Researcher: The target is a ribonucleoside-diphosphate reductase from metagenomes, possibly just one domain of it. Its sequence is: MKQRPKSLKSQTIKTKCGFGVLYVTISEDKDGKLFETFLHIGKSGGSIRAKAEAIGRLVSLCLRSGIDIKDVIKQLENIEGNHPVNYDGKLIKSMPDAFAWVLKEYLKE

The starting design is an 83-residue minibinder: GISPEESERAVERVRARLPDREDQGVFEALVRLVRGLSPGQRRRARRDFERARDDLEQDEDAPDEDKQTLAEIFDALALELAQ

A model of the two together, with the target as the first chain:
């Protein structure tokens, strides 16, 4: 089992979804592999904030359990919600879809 | 152990209780992801998911209704991992 380091190198990426501005924090282990994700929705009610946190926590557990980030992206992309938005030249269909877009861009770097 | 039928019934119960298609989609995605794990990975993941569920129950600032829904999601995923 891989132990959690005392600190992790991280970055926060800003995007949008139908509930507003979505901040995705991506943390890497010492080898530069994706270790954790956290989601925070900017201006939102308690339920939307809790949903964003839950998605981030659950995906983090999947990654730490050995699930490939590409599989995470495949399952989250194109999930439809009731409030799609156009942002950065993309149709973002939901909060999980916005998250998948962030992860896809992360892998290009 | 948990049979595939028991796990599928637990998944269906959670799906039926989720309020919208976005939440249902996320839950279904998570179910598919954990189903791809090997038996050894499942045992490790189950322990981590159960710990995360316990941590959520101790979170003082989350609304009680949201914590209950999340706990049900964690519990269903743990059952899926127990197969």
């Amino acid at each position: 089992m891989k132990q959690r380091p005392k600190s992790l190198k991280s970055q926060t990426i800003k995007t949008k979804c139908g509930f507003g501005v979505l901040y995705v924090t991506i943390s890497e282990d010492k080898d530069g592999k994706l270790f954790e994700t956290f989601l925070h929705i900017g201006k939102s009610g308690g339920s939307i904030r809790a949903k964003a946190e839950a998605i981030g926590r659950l995906v983090s557990l999947c990654l730490r359990s050995g699930i490939d980030i590409k599989d995470v992206i495949k399952q989250l992309e194109n999930i439809e919600g009731n409030h799609p938005v156009n942002y950065d030249g993309k149709l973002i269909k939901s909060m999980p879809d916005a998250f998948a877009w962030v992860l896809k861009e992360y892998l290009k770097e | 152990g948990i049979s595939p039928e028991e796990s599928e019934r637990a998944v269906e119960r959670v799906r039926a209780r989720l309020p919208d298609r976005e939440d249902q989609g996320v839950f279904e995605a998570l179910v598919r992801l954990v189903r791809g794990l090997s038996p050894g990975q499942r045992r490790r993941a189950r322990r981590d998911f159960e710990r995360a569920r316990d941590d959520l129950e101790q979170d003082e600032d989350a609304p009680d209704e949201d914590k209950q829904t999340l706990a049900e999601i964690f519990d269903a995923l743990a059952l899926e991992l127990a197969q």

Where does it sit?

Modeller: On a largely helical surface, where the target's hydrophobic Ile55, Leu58 and Leu61 lie among polar residues such as Lys51, Gln75 and Glu80. The binder presents its second, third and fourth helices. All structures and binding outcomes here come from computation, not measurement.

Researcher: Does a candidate with Glu22→Arg/Leu70→Met outperform the starting design?

Modeller: No, it is predicted to bind far worse. The binder's Glu22 forms a salt bridge with target Lys51, and its Leu70 rests against target Ala54. The candidate has no reliable placement. Arginine may be too long or repel the lysine, but the swaps cannot be judged separately.

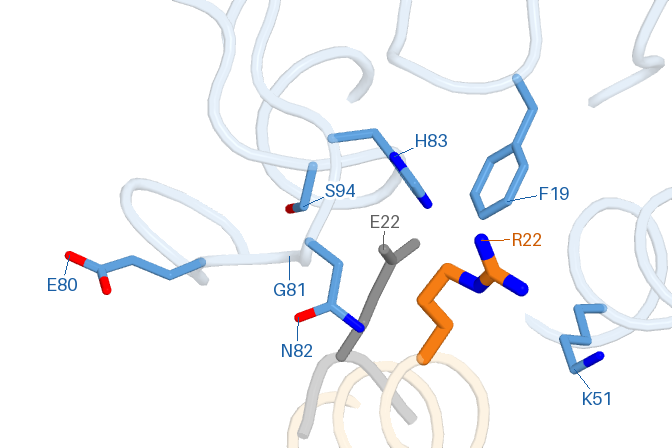
Glu22→Arg near target Lys51, Glu80 and Ser94, with the old side chain gray, the new one orange and target residues blue. Only one of the repeated predictions is pictured each time, with dashes for its possible hydrogen bonds; the discussion ignores those that don't recur across predictions.

Researcher: Consider Arg32→Gln/Leu33→Glu. Does it raise, lower or preserve binding?

Modeller: It lowers predicted binding sharply, leaving the binder's position uncertain. Binder Arg32 hydrogen-bonds to target Gln75, while Leu33 nestles among the target's Cys62, Ile67, Asp71, Val72 and Gln75. A carboxylate probably suits that partly hydrophobic patch poorly, especially beside an aspartate, though either swap could contribute.

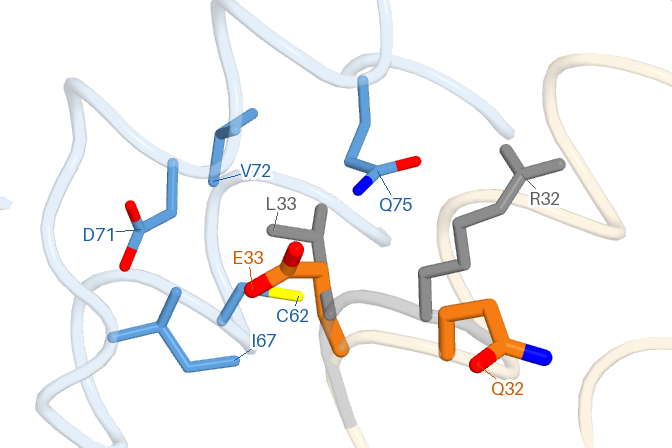
Arg32→Gln/Leu33→Glu with target Cys62, Ile67, Asp71, Val72 and Gln75.

Researcher: Is the effect of Leu37→Ile on affinity positive, negative or null?

Modeller: Positive in the prediction, so this becomes the working design. Both versions of this loop residue touch target Ser65 and Ile67, but isoleucine branches nearer the backbone and may seat the binder differently. Among other shifts, binder Pro63 reaches target Ser47, Glu22 loses its salt bridge, and Leu33 leaves target Cys62 and Ile67.

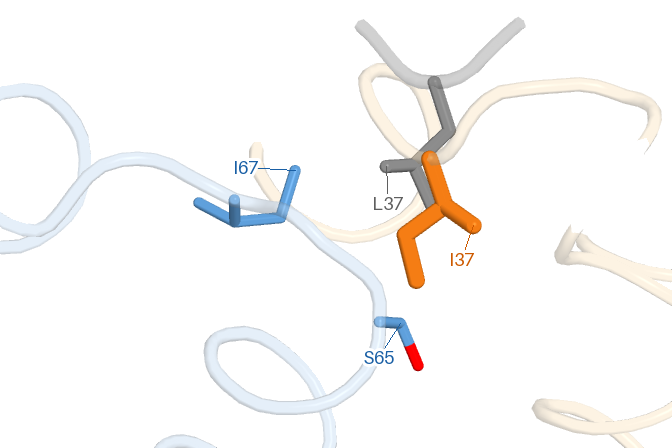
Leu37→Ile beside target Ser65 and Ile67.

Researcher: Does Glu22→Tyr/Ala29→Leu beat the working design?

Modeller: No, it is expected to bind far worse, and no dependable complex emerges. In the second helix, Glu22 lies against target Gly81, Ser94 and Pro96 and hydrogen-bonds to the backbone of target Met95, while Ala29 meets target Gln75. Both swaps add bulk, so crowding at either site is plausible.

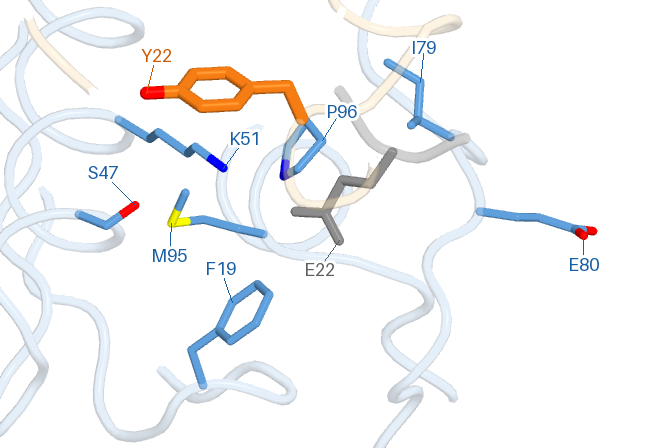
Glu22→Tyr, with the variant laid onto the earlier design's pose, near target Lys51, Met95 and Pro96.

Researcher: Does Ala52→Lys strengthen, weaken or preserve binding?

Modeller: It weakens modelled binding. Ala52, in the third helix, grazes target Arg57 and Leu61. Lysine only brushes Leu61, and binder Pro63 loses target Ser47. Positive charge near Arg57 may be unwelcome.

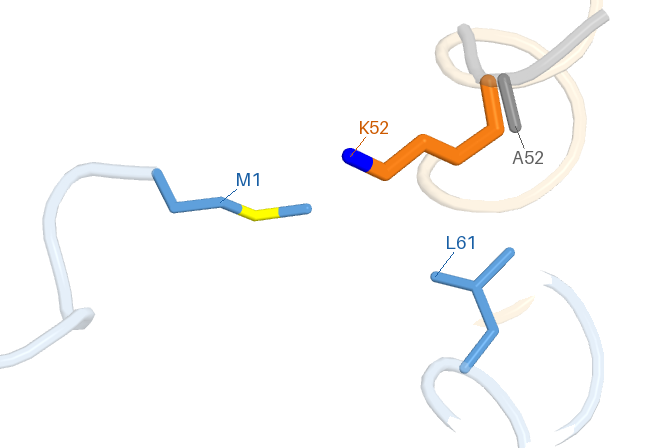
Ala52→Lys with target Met1 and Leu61.

Researcher: What effect does Phe74→Leu have on affinity?

Modeller: Essentially none is predicted, so Phe74 stays. Either side chain reaches target Leu58 from the fourth helix, suggesting that this contact needs no aromatic ring. Elsewhere, gains and losses may cancel: binder Asp20 pairs with target Lys51, for instance, while Ile37 leaves target Ser65.

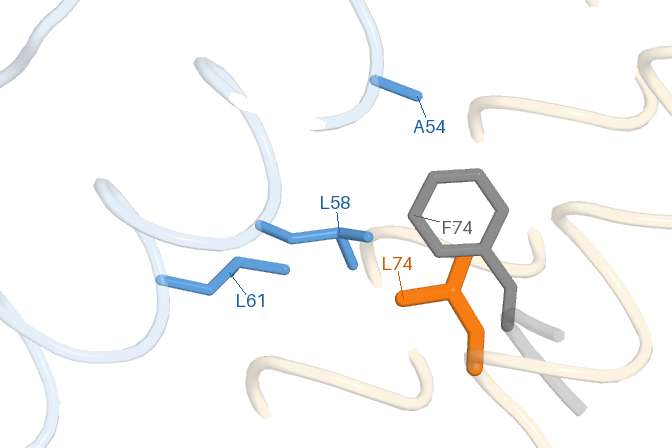
Phe74→Leu near target Ala54, Leu58 and Leu61.

Researcher: Is Leu30→Arg/Phe74→Leu an improvement on the working design?

Modeller: No, computed binding is far worse, with no trustworthy docking arrangement. Both original residues cover target Leu58. Since Phe74→Leu alone is neutral, suspicion falls on Leu30→Arg, which would push a charge from the second helix into a hydrophobic contact.

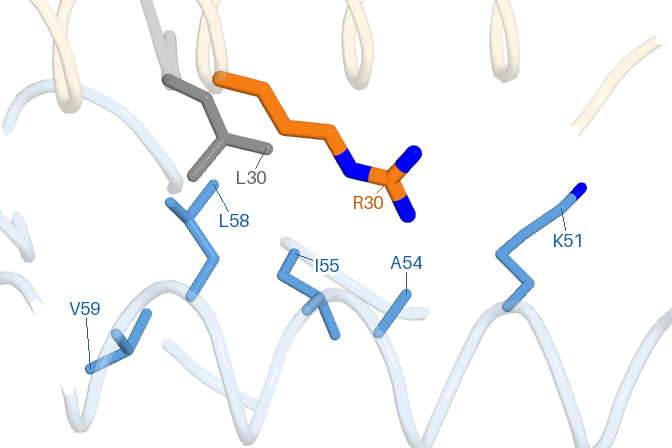
Leu30→Arg with target Ala54, Ile55 and Leu58.

Researcher: Take Glu22→Gln. Does binding rise, fall or hold?

Modeller: It holds in the prediction, and Glu22 is retained. Glutamine keeps the contacts with target Ser94, Pro96 and Met95, and its backbone hydrogen-bonds to that of target Glu80. Shape and hydrogen bonding seem to matter more here than negative charge.

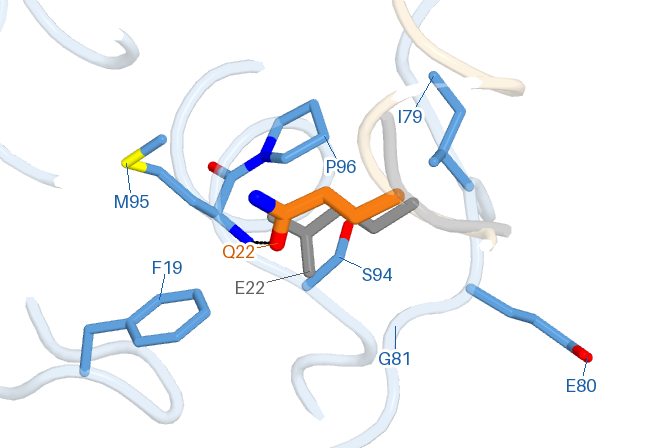
Glu22→Gln among target Glu80, Ser94, Met95 and Pro96.

Researcher: Is Ala45→Leu positive, negative or neutral for affinity?

Modeller: Strongly negative, as modelled. Ala45, in the third helix, just skims target Ser65. Leucine reaches target Leu61, but binder Ile37 loses its hold on Ser65. The larger side chain may wedge that loop away, so a new hydrophobic contact need not be a net gain.

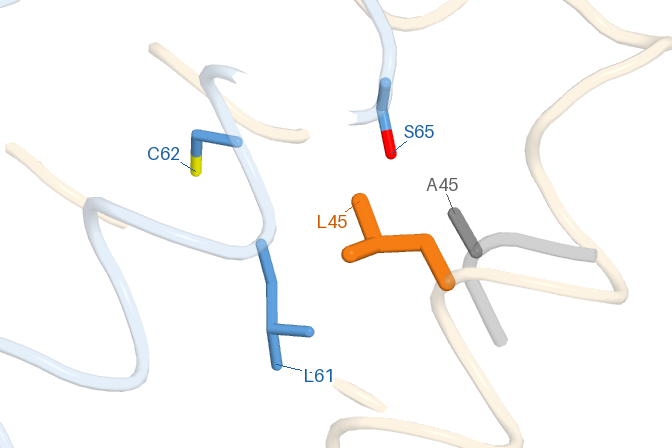
Ala45→Leu beside target Leu61, Cys62 and Ser65.

Researcher: Does the Ala29→Val candidate outperform the working design?

Modeller: No, its predicted binding is far poorer. Valine keeps target Gln75 and adds Ile79, yet binder Leu33 comes away from target Asp71 and Gln75, and Arg21 stops resting against target Glu80. The second helix appears to have little spare room here, and valine also favors helices less than alanine does.

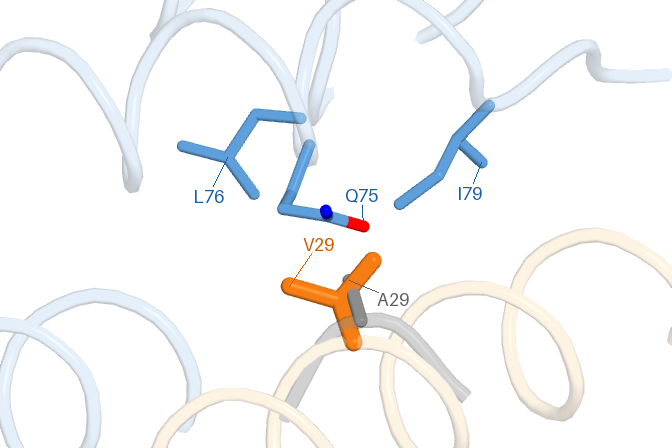
Ala29→Val with target Gln75, Leu76 and Ile79.

Researcher: Does Leu33→Phe raise, lower or preserve binding?

Modeller: It lowers expected binding greatly. The ring keeps target Val72 and Gln75, gives up Asp71, and reaches Cys62 and Leu76. Those contacts do not explain so large a drop, though a rigid ring may fit awkwardly.

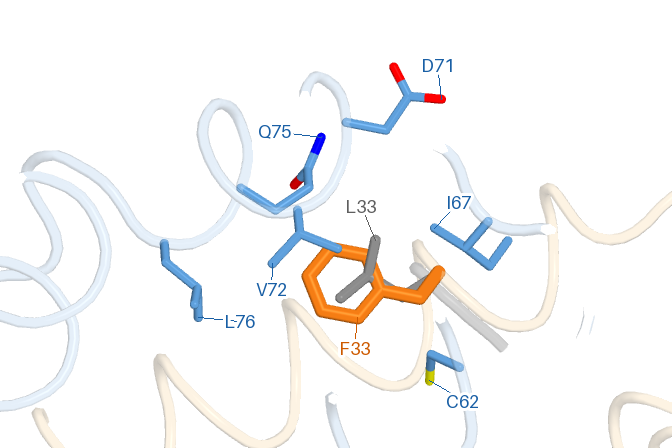
Leu33→Phe among target Cys62, Asp71, Val72, Gln75 and Leu76.

Researcher: And the effect of Arg32→Lys?

Modeller: About null in the prediction, so Arg32 remains. Lysine still lies along target Gln75 but lacks arginine's hydrogen bond to it, which suggests that this bond contributes little.

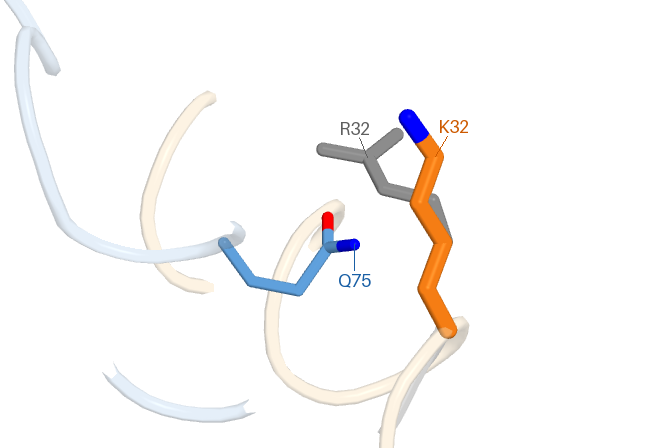
Arg32→Lys beside target Gln75.

Researcher: Does Pro19→Asp/Phe74→Tyr bind better than the working design?

Modeller: Yes, it is predicted to, and both swaps carry forward. Loop position 19 has no persistent target contact with either residue. Tyr74 keeps target Leu58 while adding a polar hydroxyl. Binder Ala52 now settles against target Arg57, and Glu22 leaves target Gly81. Neither swap can be credited alone.

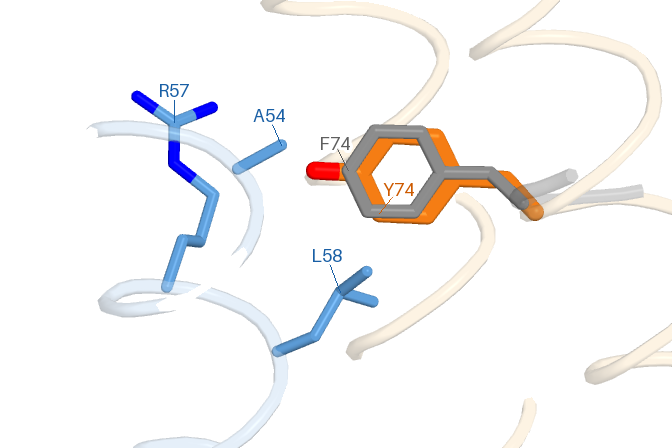
Phe74→Tyr near target Ala54, Arg57 and Leu58.

Researcher: Consider Arg21→Lys. Which way does binding move?

Modeller: Computed binding stays about level, and Arg21 is kept. Lysine loses the hydrogen bonds to target Asn82 and the Gly81 backbone, but touches both residues and preserves the salt bridge to target Glu80. Positive charge may be the main requirement here.

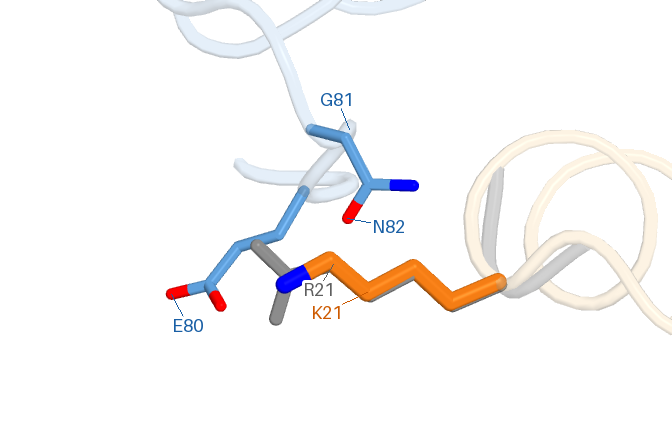
Arg21→Lys with target Glu80, Gly81 and Asn82.

Researcher: Is the effect of Ala78→Ile positive, negative or null?

Modeller: Positive for predicted affinity, so it joins the working design. Neither residue at this fourth-helix position contacts the target consistently, and binder Asp48 loses contact with target Leu61. The interface does not explain the gain; isoleucine might help the binder's own helices fit together.

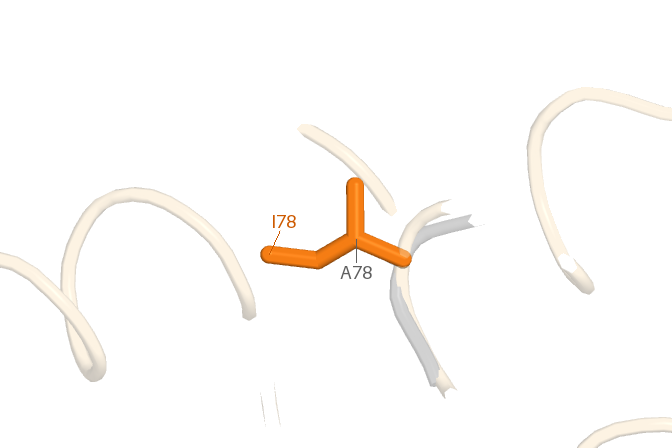
Ala78→Ile, with no target residue near enough to be drawn.

Researcher: Does Gly25→Pro/Ile37→Val outperform the working design?

Modeller: No, it is modelled to bind far worse. Gly25 scarcely reaches target Ile79, whereas proline presses against it, and Val37 keeps target Ser65 and Ile67. Despite some new contacts, binder Arg21 and Glu22 lose their hydrogen bonds to target Asn82 and Met95, respectively. Proline may distort the second helix, but valine's share is unknown.

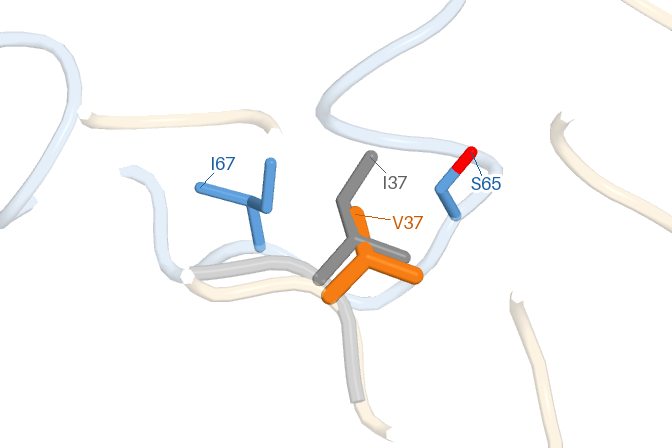
Ile37→Val beside target Ser65 and Ile67.

Researcher: Does Ile37→Leu/Ala62→Asp increase, reduce or maintain binding?

Modeller: It reduces predicted binding. Leu37 still meets target Ser65 and Ile67, while loop residue 62 loses its faint contact with target Arg49 and Ala50. Binder Phe49 also leaves target Leu58, and Asp55 loses its salt bridge to target Arg57. This fits the earlier preference for Ile37, although Asp62 may contribute.

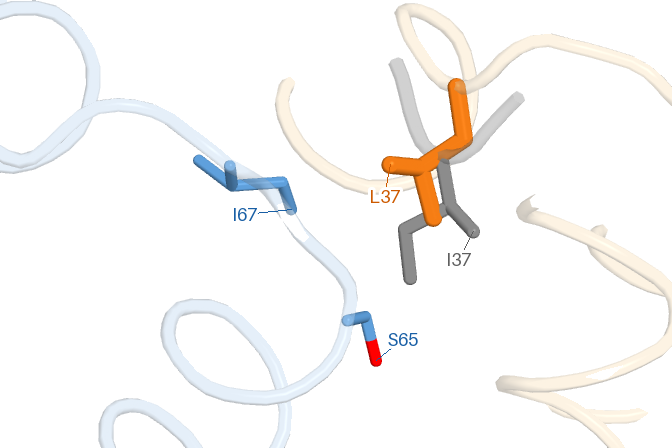
Ile37→Leu with target Ser65 and Ile67.

Researcher: How does Phe49→Lys/Asp55→Gln affect affinity?

Modeller: The computed effect is strongly negative. In the third helix, Lys49 still touches target Leu58 and Leu61, but brings a charge to that hydrophobic patch. Gln55 replaces the salt bridge to target Arg57 with a hydrogen bond. Either change could be costly.

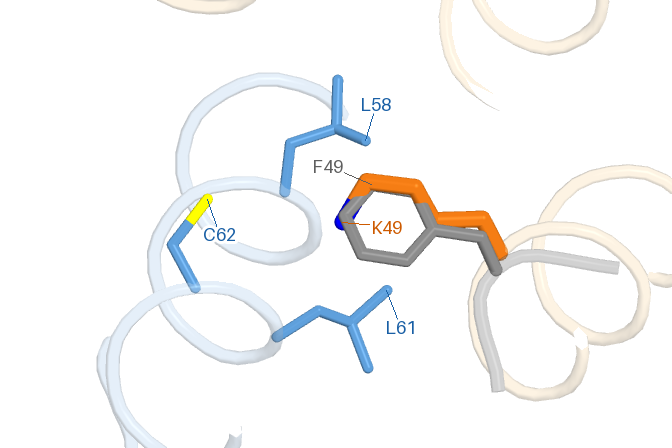
Phe49→Lys near target Leu58, Leu61 and Cys62.

Researcher: Does Arg44→Glu do better than the working design?

Modeller: No, predicted binding is on par, so Arg44 stays. Arginine reaches from the third helix to target Met1, whereas glutamate makes no lasting contact. That interaction appears dispensable.

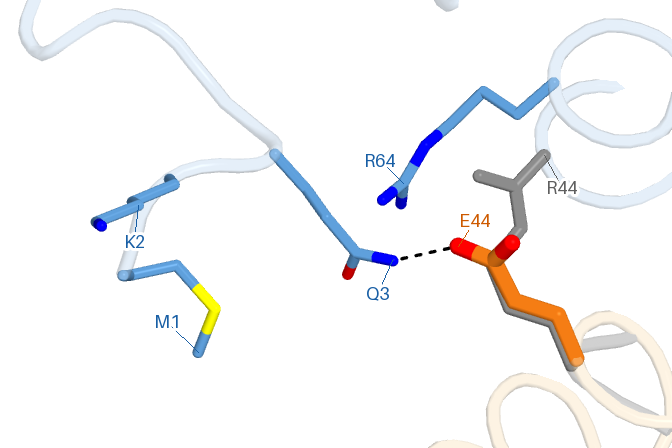
Arg44→Glu with target Met1, Lys2, Gln3 and Arg64.

Researcher: Which design comes out best overall?

Modeller: The one carrying Pro19→Asp/Leu37→Ile/Phe74→Tyr/Ala78→Ile. It is predicted to bind far better than the start, with a confidently modelled interface. Its sequence is: GISPEESERAVERVRARLDDREDQGVFEALVRLVRGISPGQRRRARRDFERARDDLEQDEDAPDEDKQTLAEIYDALILELAQ

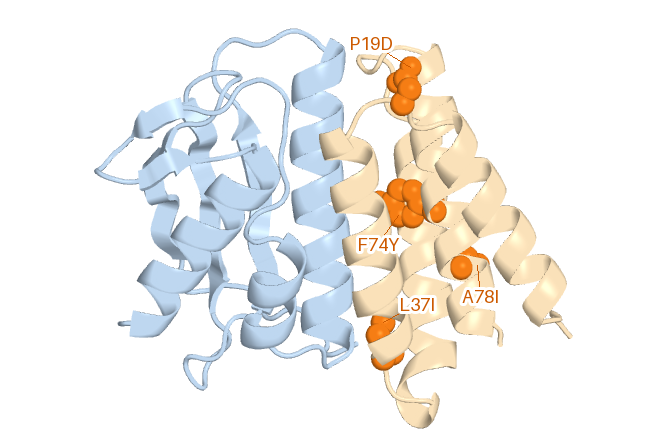
The whole final complex, with the target pale blue, the binder pale orange and side chains that differ from the start as orange spheres.

Researcher: What does this target want from a binder?

Modeller: The predictions favor a closely fitted hydrophobic centre. Binder Leu30, Phe49 and Tyr74 surround target Leu58, with Val26 on target Ile55 and Pro96, and Leu70 on target Ala54. Shape appears to matter alongside that centre: leucine is preferred at binder position 33, against target Val72 and Gln75, and isoleucine at 37, against target Ser65 and Ile67. Position 74 is more forgiving, accepting leucine or an aromatic ring.

Around the edge, they favor complementary polar groups: a positive residue at binder position 21 for target Glu80, glutamate or glutamine at 22 for the target's Met95 backbone, and arginine or lysine at 32 along target Gln75. Binder Asp23 and Asp55 pair with target Lys51 and Arg57, though neither is examined alone. Away from direct contact, Ile78 is favored, while Asp19 is supported only together with Tyr74.

The predictions argue against enlarging the binder's Ala29 or Ala45, and against phenylalanine at 33 or lysine at 52. Less certainly, because the evidence comes from paired swaps, they also disfavor charges at 30, 33 or 49, bulky residues at 22, and proline at 25.